How can a small helical protein cover a surface that is greasy in the middle and charged around the edge? That is the problem posed by this site on a glutathione binding-like protein from an unclassified Mesorhizobium, where aliphatic and aromatic side chains lie among arginines and lysines. All structures and changes in binding described here are computational predictions, and none has been measured.

The target sequence is: MLDWVASQYPALGVEGPMGRTRVLEALTYVSTEIHRSFKPMWHQGSDAEKAKARATITTQLGLFSDELKTDYLFGDKPSVADFYLFVMLLWAARFQVAVPAPLEALRARIAARPAVRAAMVREGLV

The starting minibinder, 64 residues long, is: MSILEYYEKAMETEVEKSKNDGEEPSEDFRELQAKAFEELIENEFSDEEEEKFVALQLKYARYF

At the start, the binder's second helix lays Phe37 and Ile41 against target Leu27 and its neighbours. Binder Phe45, in the following loop, and Phe53, in the third helix, cover target Val80 and Phe83, while binder glutamates pair with target arginines. Every substitution is made in the binder, and each round is built on and compared with the best design so far.

What happens on changing Ala61 to Glu?

Prediction: The variant ties with the starting design in silico and is not kept. Either residue, late in the third helix, rests against target Trp91 and hydrogen-bonds to target His35. That bond comes from the binder's backbone, and the added carboxylate finds no salt bridge.

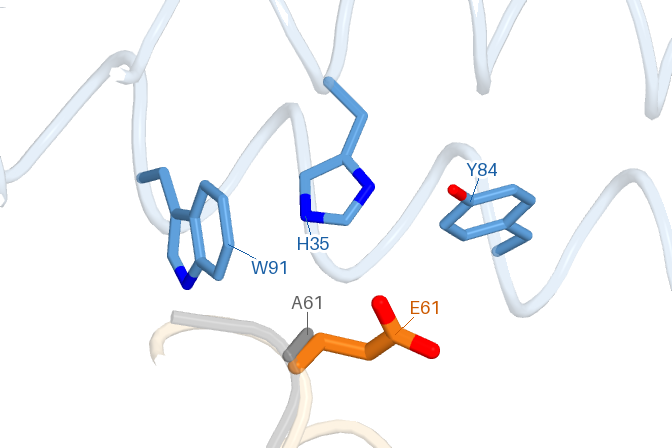
Ala61 to Glu, with the old side chain in gray, the new one in orange, and target His35, Tyr84 and Trp91 in blue. Each close-up shows one of several predicted models, with close polar atoms joined by dashes; only those that persist from model to model count as bonds in the text.

How does the binder respond to Phe45 to Leu, Val54 to Phe and Ala61 to Lys?

Prediction: It underperforms severely in silico, and no reliable bound arrangement emerges. Binder Val54 normally nestles among target Phe83, Val116 and Ala119, where a phenyl ring may be too bulky. This round cannot separate that possibility from effects of the other two substitutions.

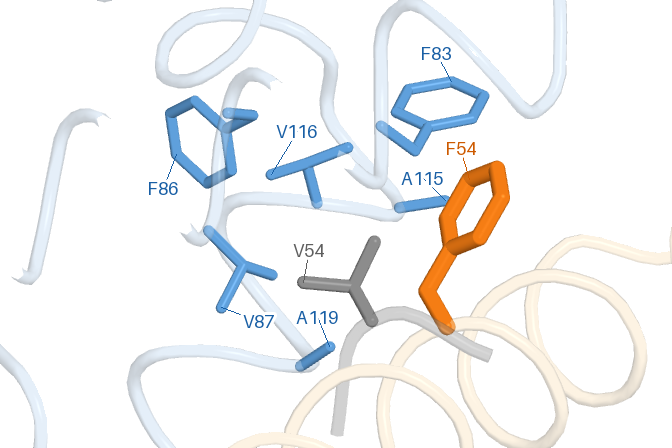
Val54 to Phe, with target Phe83, Val87, Val116 and Ala119.

What about Glu24 to Leu, in the loop before the second helix?

Prediction: Performance in silico is essentially unchanged, so Glu24 stays. The glutamate only grazes target Arg36, and the leucine only grazes target His43. A hydrophobic side chain presumably offers little when so little of it is buried.

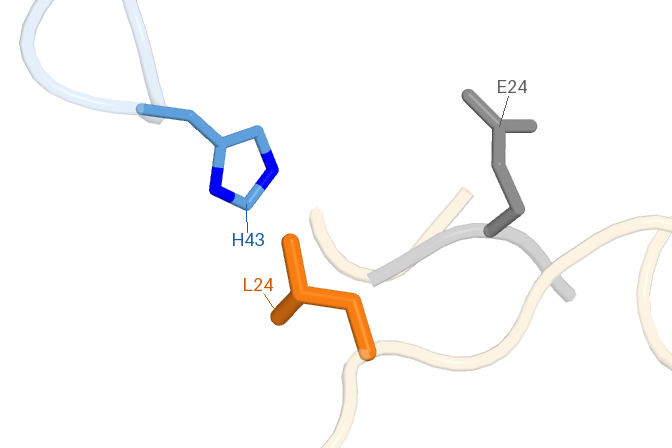
Glu24 to Leu near target His43, with the old binder overlaid on the new pose.

What comes of Glu51 to Asn, in the third helix?

Prediction: This one matches the starting design in silico and is set aside. A salt bridge with target Arg122 gives way to hydrogen bonds with that arginine and the backbone of target Ala115. These may offset the lost charge pair and the lost packing against target Ala118 and Ala119.

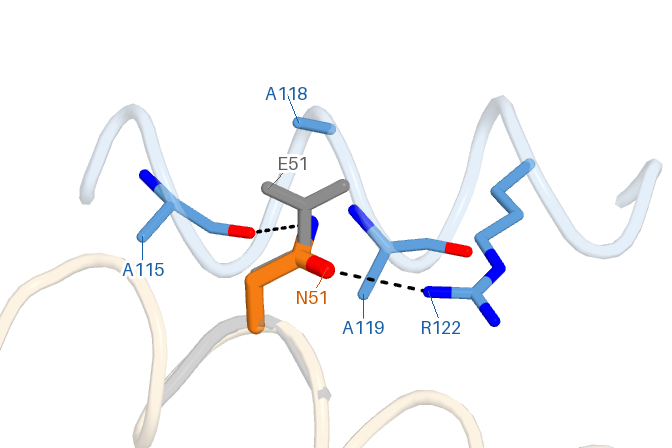
Glu51 to Asn beside target Ala115, Ala118, Ala119 and Arg122.

How do Phe45 to Ile, Lys52 to Glu and Phe53 to Val fare together?

Prediction: They underperform in silico. Binder Glu52 turns a like-charge encounter with target Arg122 into a salt bridge, but the hydrophobic cover thins. Binder Ile45 hardly reaches target Val80 and Phe83, and binder Val53 keeps target Phe83 while losing Val80 and Tyr84. The lost packing probably outweighs the improved charge match.

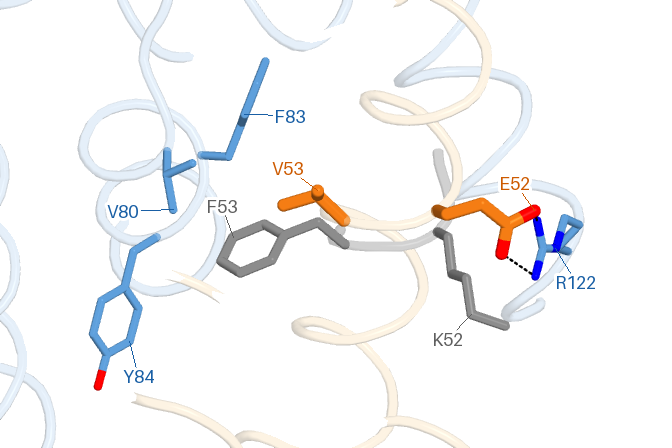
Phe53 to Val and Lys52 to Glu, with target Val80, Phe83, Tyr84 and Arg122.

What is the effect of shortening Gln57 to Asn?

Prediction: The variant outperforms the start in silico and becomes the best design so far. This third-helix amide shifts its contact from target Val87 to Tyr84. Elsewhere, binder Phe37 reaches target Ser31, binder Phe64 meets target His35, and the backbone of binder Gly22 bonds to target Lys39. Removing a methylene may let the whole binder settle more comfortably.

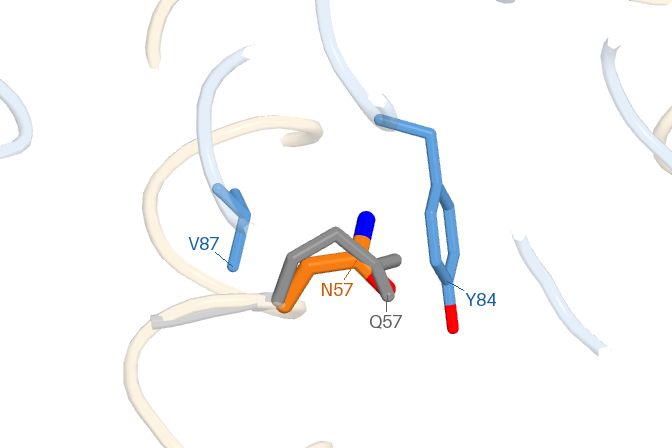
Gln57 to Asn beside target Tyr84 and Val87.

What follows from Ile41 to Leu, Glu50 to Trp and Ala55 to Tyr?

Prediction: In silico, the trio underperforms by a wide margin. Binder Leu41 and Tyr55 both find packing partners, but Trp50 gives up the glutamate's salt bridge with target Arg113 and its contacts with target Ala115 and Val116. Binder Gly22 also loses its bonds to target Lys39 and His43. The larger residues may shift the binder, though none is tested alone.

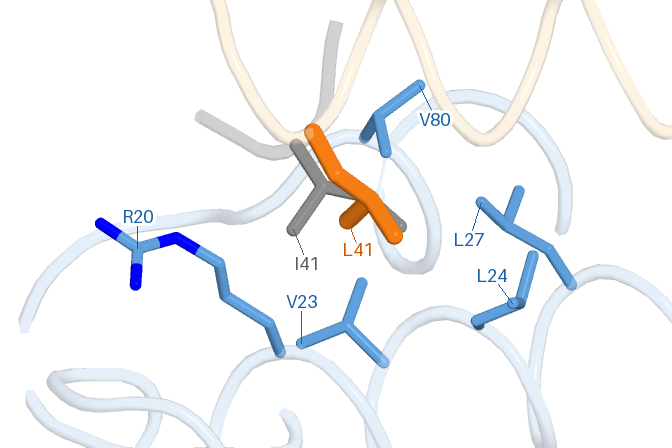
Ile41 to Leu among target Arg20, Val23, Leu24, Leu27 and Val80.

What does Phe53 to Pro do?

Prediction: The design underperforms heavily in silico and cannot be placed on the target with confidence. Proline removes the ring that covers target Val80, Phe83 and Tyr84. It also lacks the amide hydrogen needed within a helix, so both packing and fold may suffer.

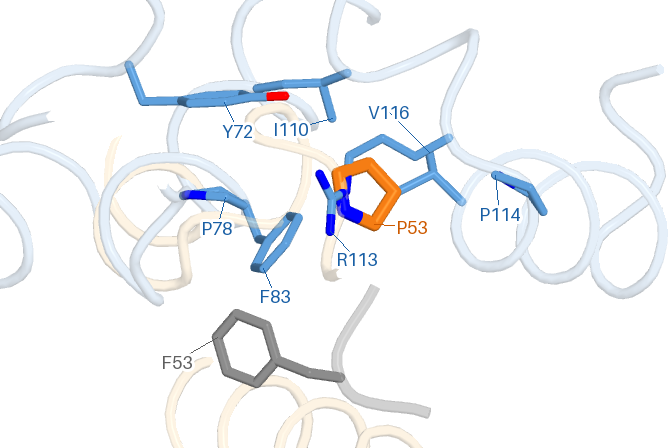
Phe53 to Pro, overlaid on the earlier design's pose, with target residues including Phe83, Arg113 and Val116.

And Phe37 to Val, in the second helix?

Prediction: Valine greatly underperforms phenylalanine in silico. The ring spans target Leu27, Ser31 and Tyr84, whereas valine reaches only Leu27, and the loop bonds from binder Gly22 disappear too. As a lone substitution, this points to a need for the ring's reach and broad face.

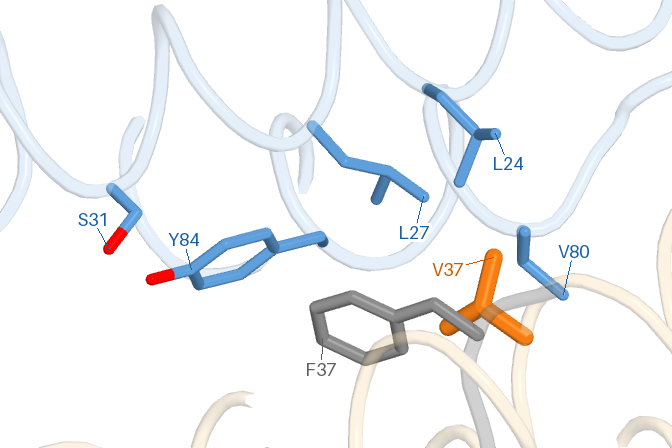
Phe37 to Val, with target Leu24, Leu27, Ser31, Val80 and Tyr84.

Where do Gly22 to Ser, Phe45 to Met and Arg62 to Tyr lead?

Prediction: The combination underperforms sharply in silico. Binder Met45 still covers target Val80 and Phe83, but Ser22 loses the glycine's backbone bonds to target Lys39 and His43. Binder Tyr62 lies against target Trp42 and His43, leaving Trp91. Glycine may permit a loop shape that serine disfavors, but the three effects are entangled.

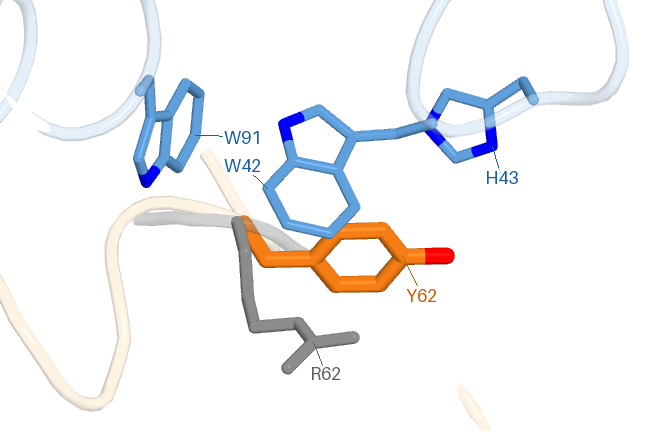
Arg62 to Tyr beside target Trp42, His43 and Trp91.

What if the substitutions are Asp21 to Ser, Arg30 to Val and Glu42 to Ala?

Prediction: This set underperforms in silico. Binder Val30 removes a positive charge near target Arg36 and settles against target Leu27 and Ser31. However, binder Ala42 cannot form the salt bridge with target Arg20, and binder residues 21 and 22 let go of target His43. The new packing apparently fails to repay those losses.

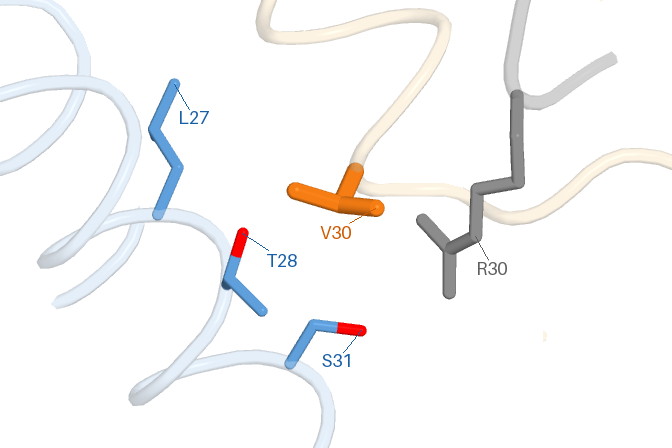
Arg30 to Val near target Leu27, Thr28 and Ser31, with the old binder overlaid on the new pose.

How does Glu38 to Gln, in the second helix, compare?

Prediction: It outperforms the best design so far in silico and is carried forward with Asn57. The contacts do not readily explain why: glutamine touches target Leu24 less than glutamate does, binder Leu40 leaves target Val80, and binder Glu51 adds packing against target Arg122.

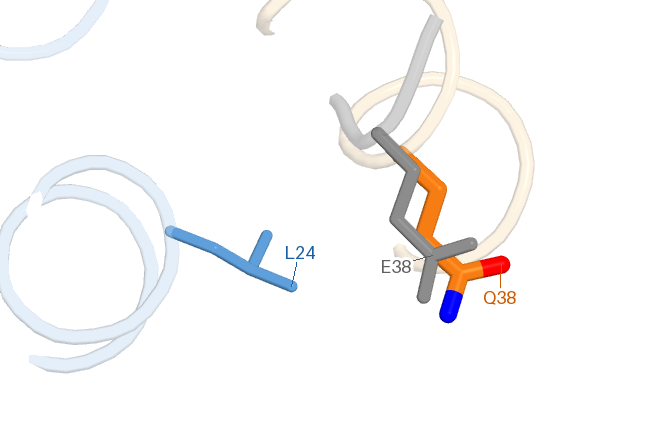
Glu38 to Gln beside target Leu24.

What results from Ile41 to Leu, Glu51 to Leu and Arg62 to Glu?

Prediction: Together they underperform substantially in silico. Binder Leu41 exchanges target Arg20 for Val80, and binder Glu62 stays on the two target tryptophans but loses a backbone bond to target His43. Binder Leu51 forfeits the salt bridge with target Arg122 and, unlike asparagine, has no side-chain hydrogen bond to offer instead. Any of these could contribute.

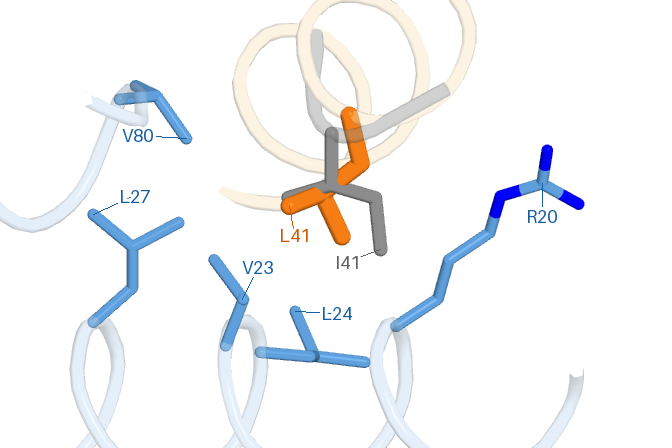
Ile41 to Leu, with target Arg20, Val23, Leu24, Leu27 and Val80.

How about Phe45 to Ala, Asp47 to Gly and Asn57 to Gln?

Prediction: The variant underperforms in silico, and the gap is large. Binder Ala45 no longer reaches target Val80 and Phe83. Binder position 47 only skims target Ala115 either way, though glycine may loosen the third helix. Binder Gln57 contacts target Tyr84 and Val87, yet it reverses a substitution that helps on its own.

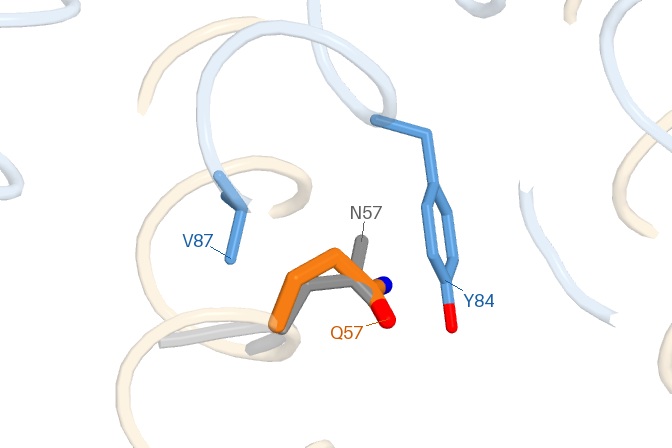
Asn57 to Gln beside target Tyr84 and Val87.

What happens with Ile41 to Val, Phe45 to Leu and Phe64 to Leu?

Prediction: This design outperforms the best design so far in silico, and all three substitutions are kept. Binder Val41 retains target Val23 and Leu24 but not Arg20, and binder Leu45 still covers target Val80 and Phe83. The binder's terminal Leu64 leaves target His35 while keeping its backbone bond to target Lys39. Smaller hydrophobic residues seem sufficient, but the contacts do not reveal the source of the gain. Leu45 alone now looks an unlikely cause of the second round's result.

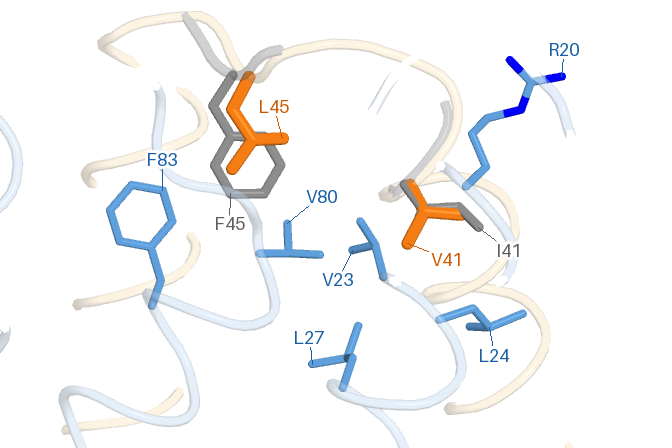
Ile41 to Val and Phe45 to Leu, with target Arg20, Val23, Leu24, Leu27, Val80 and Phe83.

What does Arg62 to Pro do?

Prediction: The two designs are level in silico, and Arg62 stays. Proline preserves contact with target Trp42 and Trp91 and removes a positive charge near target Arg94. It is probably tolerated because it sits at the helix's end, with little left to disrupt.

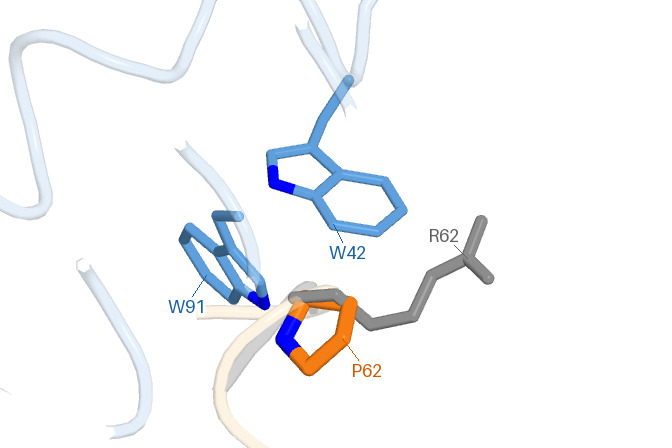
Arg62 to Pro beside target Trp42 and Trp91.

How does Lys52 to Met fare?

Prediction: It makes no appreciable difference in silico and is not adopted. This third-helix lysine only brushes target Arg122, and methionine has no consistent partner, suggesting that the position contributes little directly.

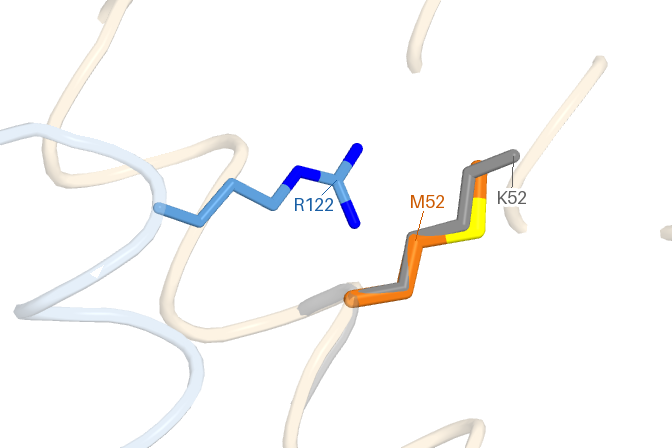
Lys52 to Met near target Arg122.

What comes of Leu56 to Ile, Lys59 to Arg and Ala61 to Gly, all in the third helix?

Prediction: In silico, the variant is on a par with the best design so far and does not replace it. Binder position 56 remains off the interface, and Arg59 leans on target Glu123 as lysine does. Binder Gly61 loses target Trp91 but keeps the backbone bond to target His35.

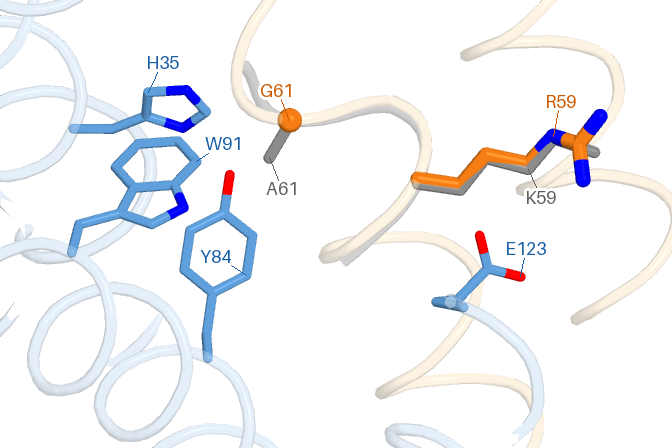
Ala61 to Gly and Lys59 to Arg, with target His35, Tyr84, Trp91 and Glu123.

What is the effect of Phe37 to Ile?

Prediction: Isoleucine underperforms by a large margin in silico. It makes only glancing contact with target Leu24 and Leu27 and misses Ser31 and Tyr84, while binder Asn57 also parts from target Tyr84. As with valine, hydrophobicity apparently cannot make up for the ring's shape.

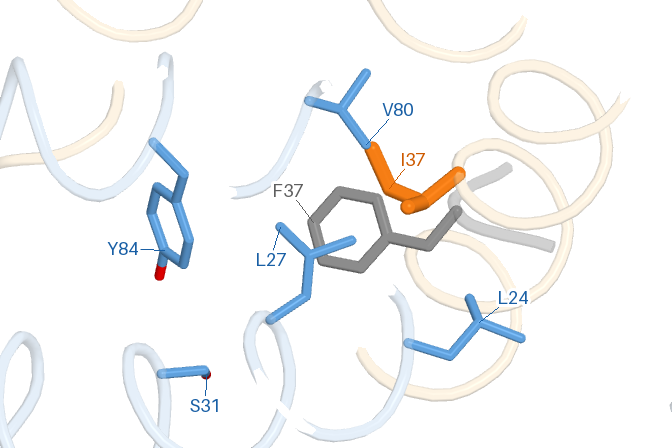
Phe37 to Ile, with target Leu24, Leu27, Ser31, Val80 and Tyr84.

The best design overall carries Glu38 to Gln, Ile41 to Val, Phe45 to Leu, Gln57 to Asn and Phe64 to Leu. It far outperforms the start in silico, and its interface is predicted with confidence.

Its sequence is: MSILEYYEKAMETEVEKSKNDGEEPSEDFRELQAKAFQELVENELSDEEEEKFVALNLKYARYL

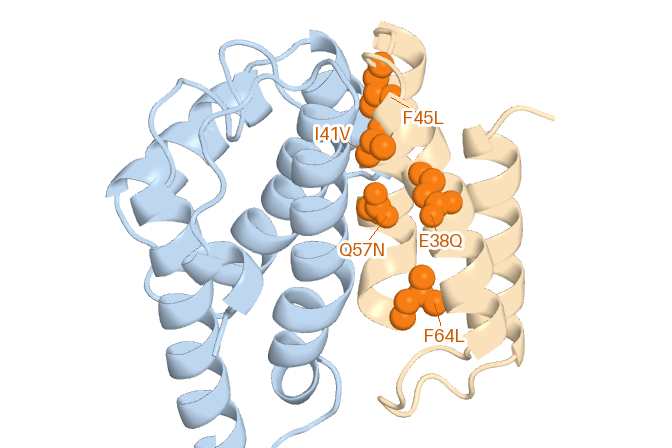
The whole final complex, with the target in pale blue, the binder in pale orange and the side chains that differ from the start as orange spheres.

What does this target want from a binder?

The predictions favor a well-fitted hydrophobic centre. The clearest case is binder Phe37, across target Leu27, Ser31 and Tyr84. They also favor keeping binder Phe53 over target Val80, Phe83 and Tyr84, although its tests involve either proline or other substitutions. Valine at binder position 41 and leucine at 45 suffice in combination, while Val54 and the untested Leu58 continue the packing along the third helix. Asparagine at binder position 57 and glutamine at 38 each help as single substitutions.

Around that centre, the favored design pairs binder Glu42, Glu50 and Glu51 with target Arg20, Arg113 and Arg122, respectively, though a hydrogen-bonding asparagine can serve at 51. Binder positions 24, 52, 61 and 62 tolerate the single substitutions tried. The predictions argue against valine or isoleucine at binder position 37 and proline at 53. Less certainly, since the evidence comes from combined substitutions, they discourage bulky rings at 50, 54 and 55, leucine at 41, shrinking 45 to alanine, replacing Gly22, and exchanging the arginine-facing glutamates for nonpolar residues.